# Fitting a nanobody to a KTSC domain-containing protein

The site on this KTSC domain-containing protein poses a mixed chemical problem. Its loops and strands present aromatic rings and prolines alongside arginine, small polar side chains and exposed backbone. A binder has to cover the greasy parts while giving buried polar groups a substitute for the water they lose.

Target sequence: MKKLLCLALLLFLTQKIWAQEERHRVIDGQINWGPFVNCEIYNDSHRRMSVIDYQYTIKYTNGFQRVFNYKCQFGCEVPSFDFQRFSGPRNHPNIMHASCRAHVFKERRHRRN

Starting nanobody sequence: QVQLQESGGGLVQPGGSLRLSCAASGFTSSDYVMSWVRQAPGEGREWVSSIWHDDGDTFYAKSVKGRFTIARDNVKNTLYLLMDSLKSDDTAVYYCAKVVKRGNRELQSWGQGTQVTVSS

Folding the sequences together gives this model.
């Protein structure tokens, strides 16, 4: 009895961990230029999506490259079939190329019984 | 609170010039950037140019670089956009904005806008 209950609990816990990892994704954003280097993250689904953290890779005209890492603090939801814009480092005239990506969480759809 | 009022828009021929002004009040010594943003009919807002308050660094969108010049007069608390070599693509409502970064977001205070029309 107790060994069977422990095994069932372990199987349940591993299934929960696996389901959580399926909701986590890293997606590429689009750069939006302004006074800051902004990252636009698009939600291509009906599911609720939130940005957890995001990263910029910036290459300068002198060949130097920098990586900027941010955690999302507020306004992190991305509406279905729409984008959300996340502010990054200050823009500079010497930026040759910029790219961004985000670690996102998508909520699983619940089925109604 | 920041108050922003744009002026200087009008009708101009292609190749012509205009100077937009933005009267501003409530400016602080905090880190912020003043920007010009435009919106053509049926389109989203497009960033045009910025000037940082702290060091006066200026930045331009590719579409206007070499044709537009952003400037400020701290005595008059006025932001300018000098527009040269205007094209029909420049037809839009132009807004000035005060922009600050708060966490992962830009916070923006907007003026009411001024219409620029390049007839061709």
């Amino acid at each position: 009895m107790k060994k069977l209950l422990c095994l069932a609990l372990l199987l349940f816990l591993t299934q929960k961990i696996w389901a959580q990892e399926e909701r986590h994704r890293v997606i590429d954003g689009q750069i939006n230029w302004g006074p800051f280097v902004n990252c636009e993250i698009y939600n291509d689904s009906h599911r609720r999506m939130s940005v957890i953290d995001y990263q910029y890779t910036i290459k300068y005209t002198n060949g130097f490259q920098r990586v900027f890492n941010y955690k999302c603090q507020f306004g992190c939801e991305v509406p279905s079939f729409d984008f959300q814009r996340f502010s990054g480092p200050r823009n500079h005239p010497n930026i040759m190329h910029a790219s961004c990506r985000a670690h996102v969480f998508k909520e699983r759809r619940h089925r109604r019984n | 609170q920041v108050q922003l009022q744009e002026s200087g828009g009008g009708l101009v021929q292609p190749g012509g010039s205009l100077r937009l002004s933005c009267a501003a009040s409530g400016f602080t010594s905090s880190d912020y950037v003043m920007s010009w943003v435009r919106q053509a009919p049926g389109e989203g807002r497009e960033w045009v140019s910025s000037i940082w308050h702290d060091d006066g660094d200026t930045f331009y969108a590719k579409s206007v670089k070499g044709r537009f010049t952003i400037a400020r007069d701290n005595v008059k608390n006025t932001l300018y956009l000098l527009m040269d070599s205007l094209k029909s693509d420049d037809t839009a409502v132009y807004y000035c904005a005060k922009v600050v970064k708060r966490g992962n977001r830009e916070l923006q205070s907007w003026g009411q806008g001024t219409q620029v029309t390049v007839s061709s």

Every structure and effect here is predicted, and none rests on a binding measurement. Residues are numbered sequentially along each chain, not by an antibody scheme. Each round makes substitutions in the current lead, the best nanobody so far.

Round 1. S35N in CDR1 and D57E in CDR2 together score below the starting design. Asn35 settles against target Pro35, which serine only grazes, but the binder's framework Trp47 loses its contact with that proline. Glu57 keeps the salt bridge to target Arg90. The exchange around the proline may be the cost, though the pair leaves that open.

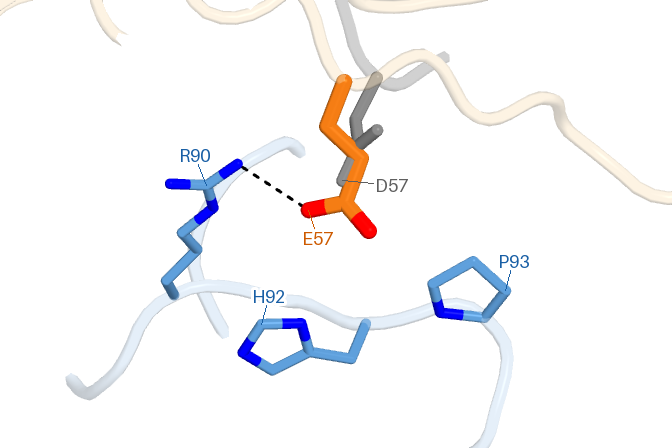
D57E near target Arg90, His92 and Pro93, with the old side chain gray, the new one orange and target residues blue. Here and below, any dashes link polar atoms that lie close in one sampled model; only those that persist from model to model count as bonds in the text.

Round 2. R105K and E106N, both in CDR3, are predicted to strengthen binding. Lys105 keeps arginine's contacts with target Phe74, Gly75 and Gln84, adds packing against Gly75 and Phe86, and hydrogen bonds to the Arg85 backbone. Asn106, like glutamate, touches target Phe36 and bonds to Asn38, but also reaches Ser87, perhaps because an amide can donate as well as accept hydrogen bonds. Either could supply the gain, and both carry forward.

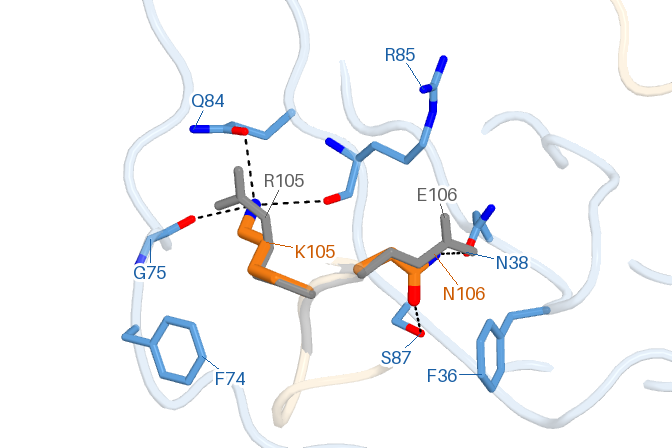
R105K and E106N among target Phe36, Asn38, Phe74, Gly75, Gln84, Arg85 and Ser87.

Round 3. With T58S and F59W in CDR2, the design scores far below the current lead. Binder Thr58 only brushes target Pro93, whereas Phe59 lies along Asn91, His92 and Pro93. Tryptophan may be too bulky for that stretch, but the variant cannot be placed reliably, so the cause is uncertain.

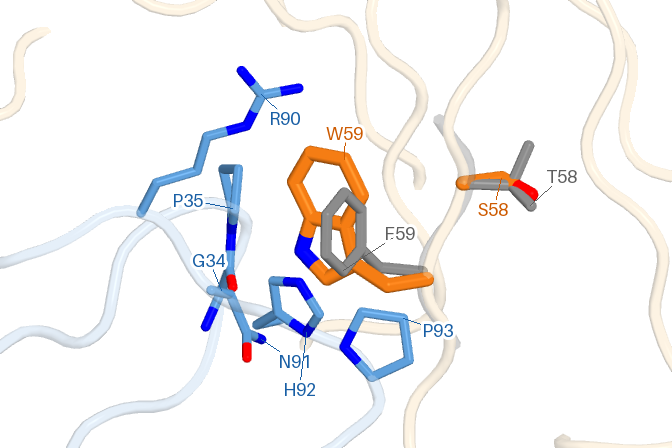
T58S and F59W laid onto the current lead's pose, near target Asn91, His92 and Pro93.

Round 4. N106Q is predicted to weaken binding. Glutamine preserves this CDR3 position's hydrogen bonds to target Asn38 and Ser87 and its contact with Phe36, and adds packing against Ser87. The contacts do not explain the loss, although a longer side chain may cost more to hold still.

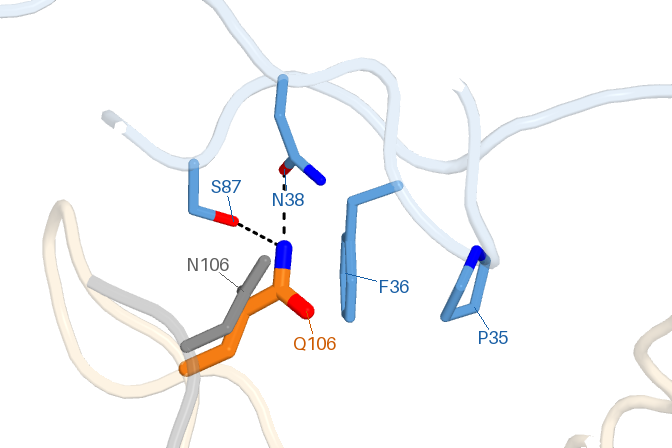
N106Q beside target Phe36, Asn38 and Ser87.

Round 5. W52F in CDR2 scores above the current lead and is kept. The smaller ring meets the same target residues: Pro35, Phe36 and Arg90. Binder Val33 gains contact with target Phe36, while binder Val99 eases away from Pro35 and Phe36, and binder Asn104 from Phe86. Phenylalanine may simply fit more comfortably, but these mixed shifts offer no clear explanation.

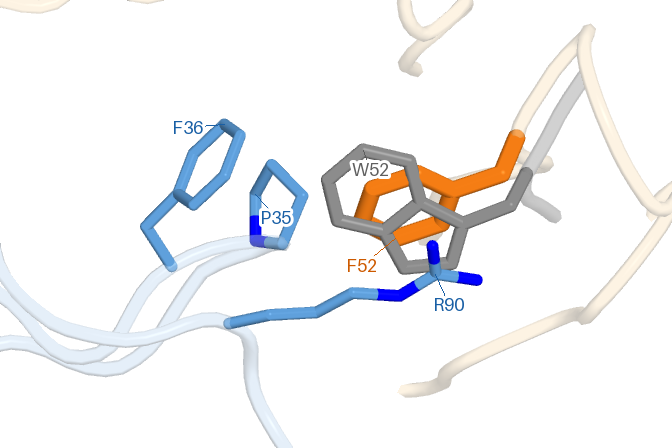
W52F with target Pro35, Phe36 and Arg90.

Round 6. K101L in CDR3 is predicted to weaken binding greatly. Lysine rests against target Phe36 and Ser87 and hydrogen bonds to the Gly88 backbone. Leucine retains only the Phe36 contact, suggesting that lysine's reach and polar tip matter.

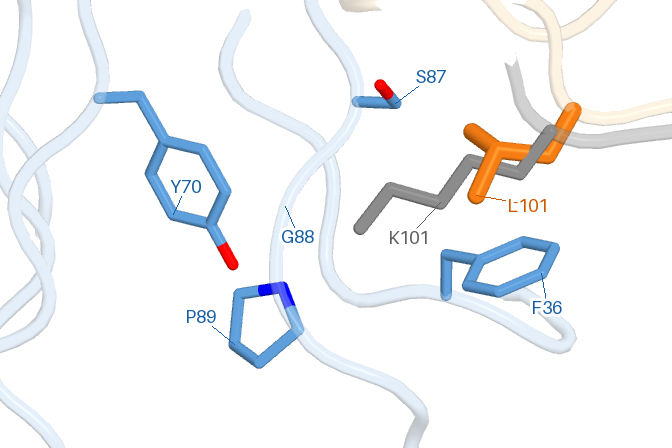
K101L near target Phe36, Ser87 and Gly88.

Round 7. Combining the reversal F52W with N106F gives a design that scores far below the current lead. Trp52 has the same target partners as phenylalanine, but binder Val33 loses target Phe36. Phe106 leans on target Asn38 and Arg85, giving up asparagine's hydrogen bonds to Asn38 and Ser87. New backbone hydrogen bonds from binder residues 103 to 105 to target Ser87 evidently do not compensate. Both substitutions may contribute.

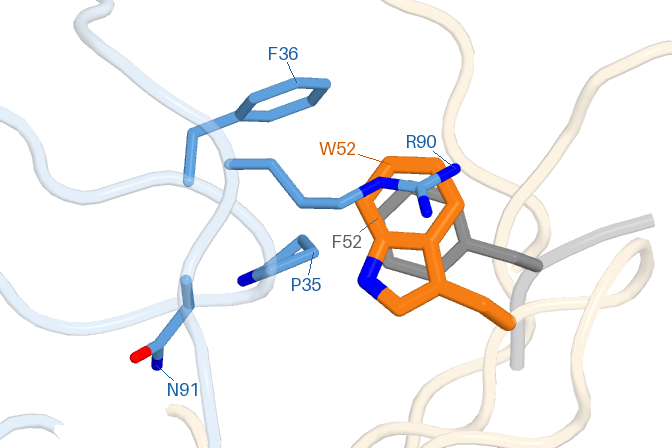
F52W beside target Pro35, Phe36, Arg90 and Asn91.

Round 8. D57E alone scores about level with the current lead and is not adopted. Either acid forms a salt bridge with target Arg90, whose flexible side chain presumably accommodates both lengths. This points toward S35N as the liability in round 1, although the lead has changed since.

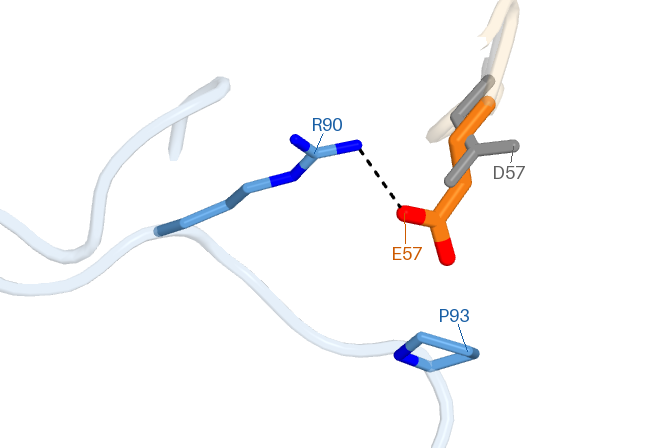
D57E with target Arg90 and Pro93.

Round 9. K101P scores below the current lead. Like leucine, proline keeps target Phe36 but loses the Ser87 packing and the Gly88 hydrogen bond, reinforcing the case for lysine. The contacts do not show why proline costs less than leucine.

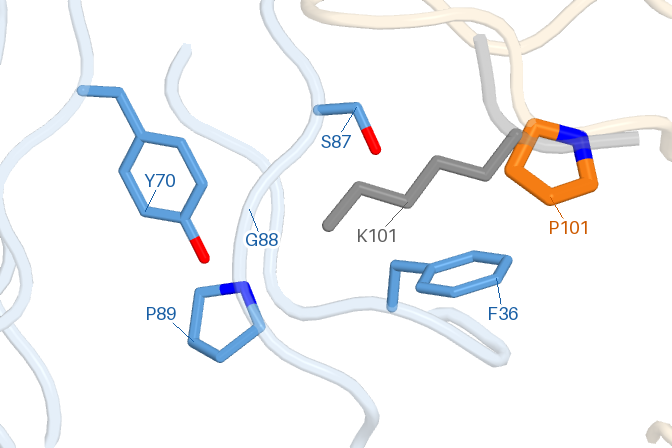
K101P near target Phe36, Ser87 and Gly88.

Round 10. S50R and F52L in CDR2 are predicted to weaken binding sharply. In the lead, both positions touch target Pro35, and Phe52 also meets Phe36 and Arg90. No dependable bound arrangement emerges for the variant. Crowding by arginine and loss of the aromatic ring are both plausible causes.

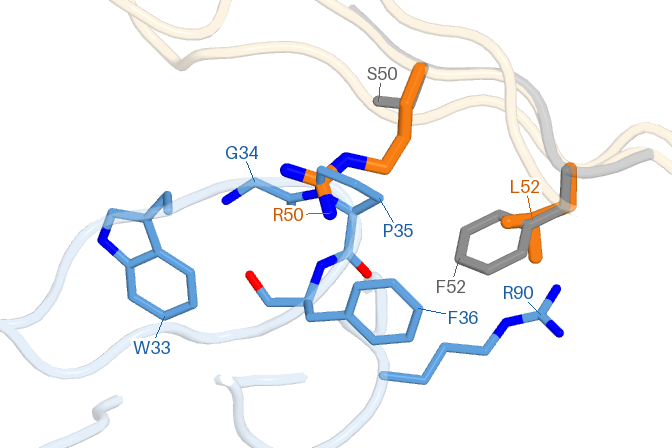
S50R and F52L superimposed on the current lead's pose, by target Trp33, Pro35, Phe36 and Arg90.

Round 11. D57E with V99I in CDR3 leaves predicted binding essentially unchanged, so the lead stands. Glu57 again pairs with target Arg90. Ile99 reaches target Pro35, where valine only skims Phe36, but the extra nonpolar contact brings no apparent benefit.

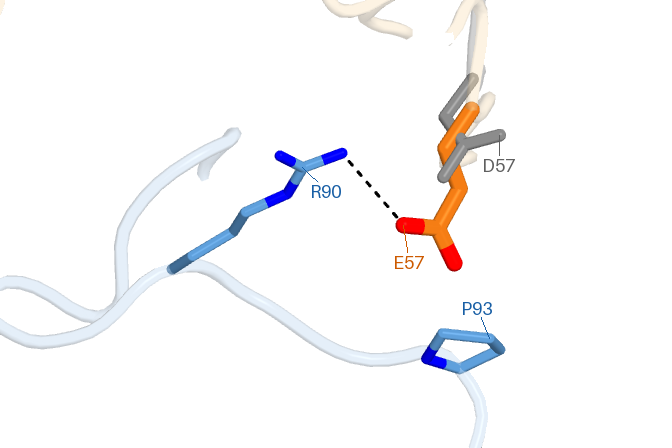
D57E alongside target Arg90 and Pro93.

Round 12. N106M scores far below the current lead. Methionine lies against target Phe36 and Asn38 but loses the side-chain hydrogen bonds to Asn38 and Ser87. The backbone bonds seen in round 7 reappear without rescuing it. Covering polar groups with a nonpolar side chain is a likely cost.

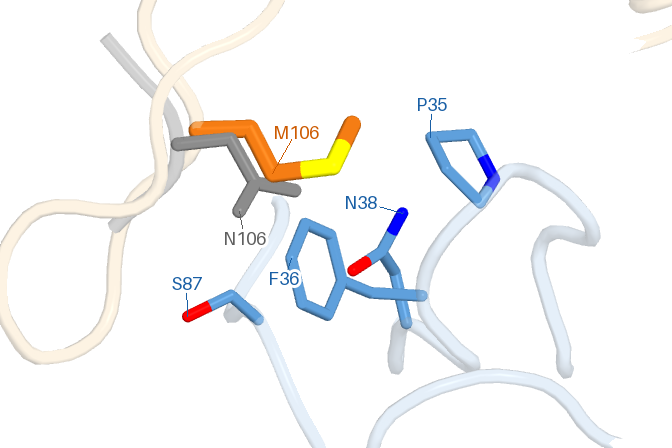
N106M beside target Phe36, Asn38 and Ser87.

Round 13. Together, D54G in CDR2 and N104V in CDR3 are predicted to weaken binding. Glycine removes a salt bridge to target Arg90. Val104 keeps the packing on target Tyr54 and Cys72 and the backbone bond with Ser87, and adds Phe86, but loses asparagine's hydrogen bonds to the Gln73 and Phe74 backbone. Either polar loss could be responsible.

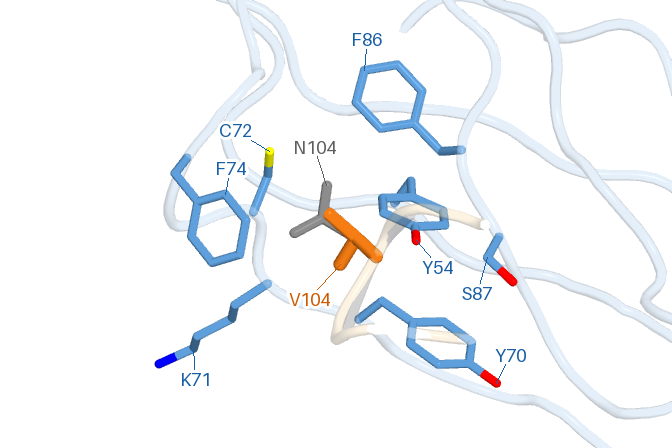
N104V among target Tyr54, Cys72, Phe74, Phe86 and Ser87.

Round 14. The CDR2 pair F52L and F59Y scores far below the current lead. The original rings cover target Pro35, Phe36 and the stretch from Arg90 to Pro93. The variant's placement is too uncertain to read, as in the earlier pairs containing Leu52 or Trp59, and neither substitution can be blamed alone.

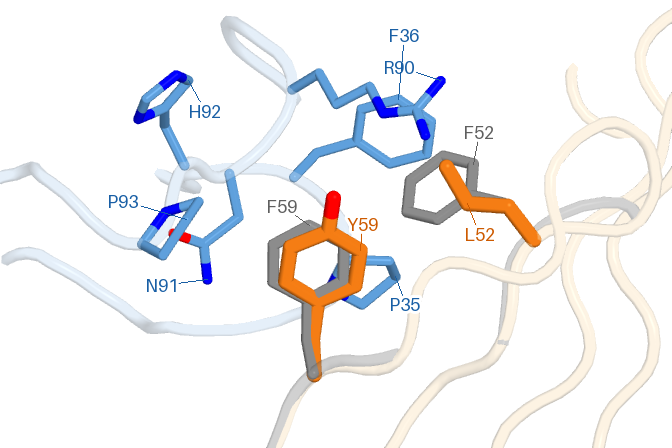
F52L and F59Y laid onto the current lead's pose, with target Pro35, Phe36 and Arg90 through Pro93.

Round 15. N106L is predicted to weaken binding. Leucine trades the hydrogen bonds to target Asn38 and Ser87 for packing against Phe36 and Ser87, while the neighboring binder backbone again bonds to Ser87. The drop is smaller than with methionine, but likewise suggests that packing is a poor replacement for the amide.

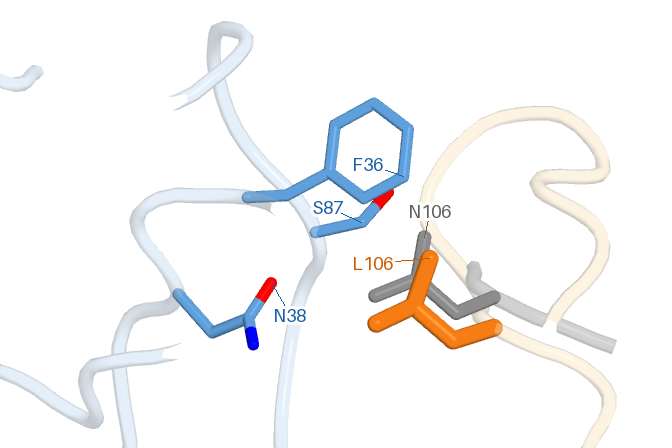
N106L with target Phe36, Asn38 and Ser87.

Round 16. A design carrying D54Y and N106W scores far below the current lead. Large aromatics replace an acid paired with target Arg90 and an amide bonded to target Asn38 and Ser87. Lost polar partners and added bulk could both matter, but there is no trustworthy pose to check.

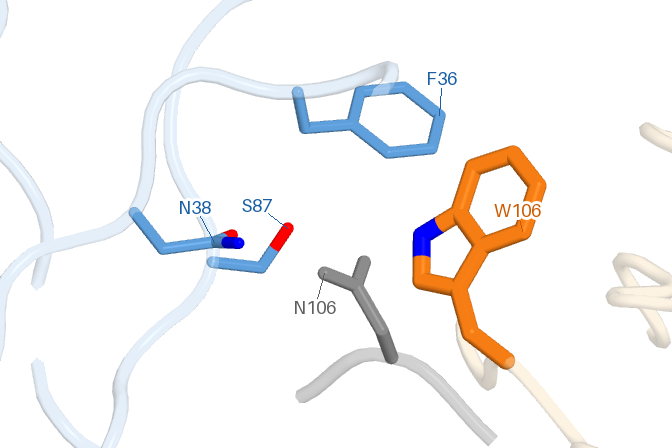
N106W overlaid on the current lead's pose, near target Phe36, Asn38 and Ser87.

Round 17. D57E with Q108E in CDR3 scores above the current lead, and both are kept. Glu57 maintains the salt bridge to target Arg90, while position 108 makes no lasting target contact before or after. Since D57E alone is neutral, Q108E appears to make the difference, by itself or in combination. The contacts do not explain it, though longer-range attraction to this basic target is possible.

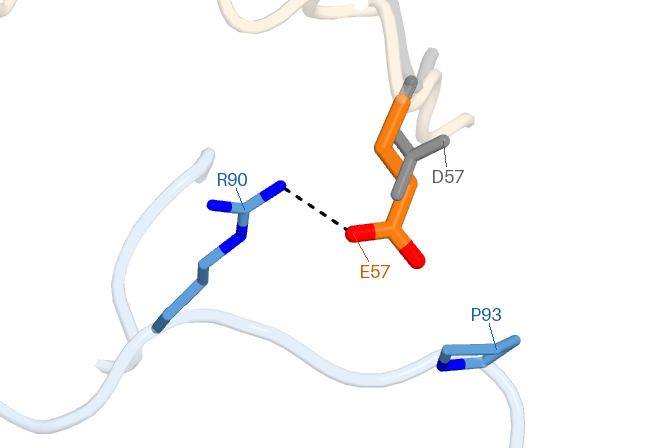
D57E next to target Arg90 and Pro93.

The best design overall comes from round 17 and carries W52F, D57E, R105K, E106N and Q108E. It scores far above the starting nanobody, and its interface is predicted with confidence.

Final sequence: QVQLQESGGGLVQPGGSLRLSCAASGFTSSDYVMSWVRQAPGEGREWVSSIFHDDGETFYAKSVKGRFTIARDNVKNTLYLLMDSLKSDDTAVYYCAKVVKRGNKNLESWGQGTQVTVSS

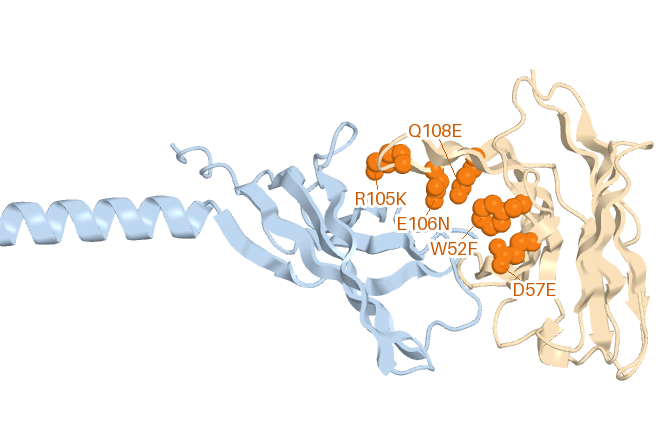
The whole final complex, with the target pale blue, the binder pale orange and side chains that differ from the start as orange spheres.

The predictions favor a binder that wraps the target's Pro35 and Phe36 in nonpolar surface, using Val33, Trp47 and Phe52 alongside a small Ser50. Phenylalanine is preferred to tryptophan at position 52. Binder Phe59 covers target Asn91 to Pro93, and acids at 54, 55 and 57 surround target Arg90, with either aspartate or glutamate serving at 57.

In CDR3, they favor polar side chains of suitable length. Lys101, Asn104 and Lys105 combine packing with hydrogen bonds to the target backbone, Arg102 rests on target Phe74, and Asn106 links target Asn38 and Ser87.

The clearest things to avoid are leucine or proline at 101 and nonpolar residues, or even the longer glutamine, at 106. Larger residues at 35, 50 or 59, leucine at 52, valine at 104 and loss of the acid at 54 also look unfavorable, though that evidence comes only from paired substitutions.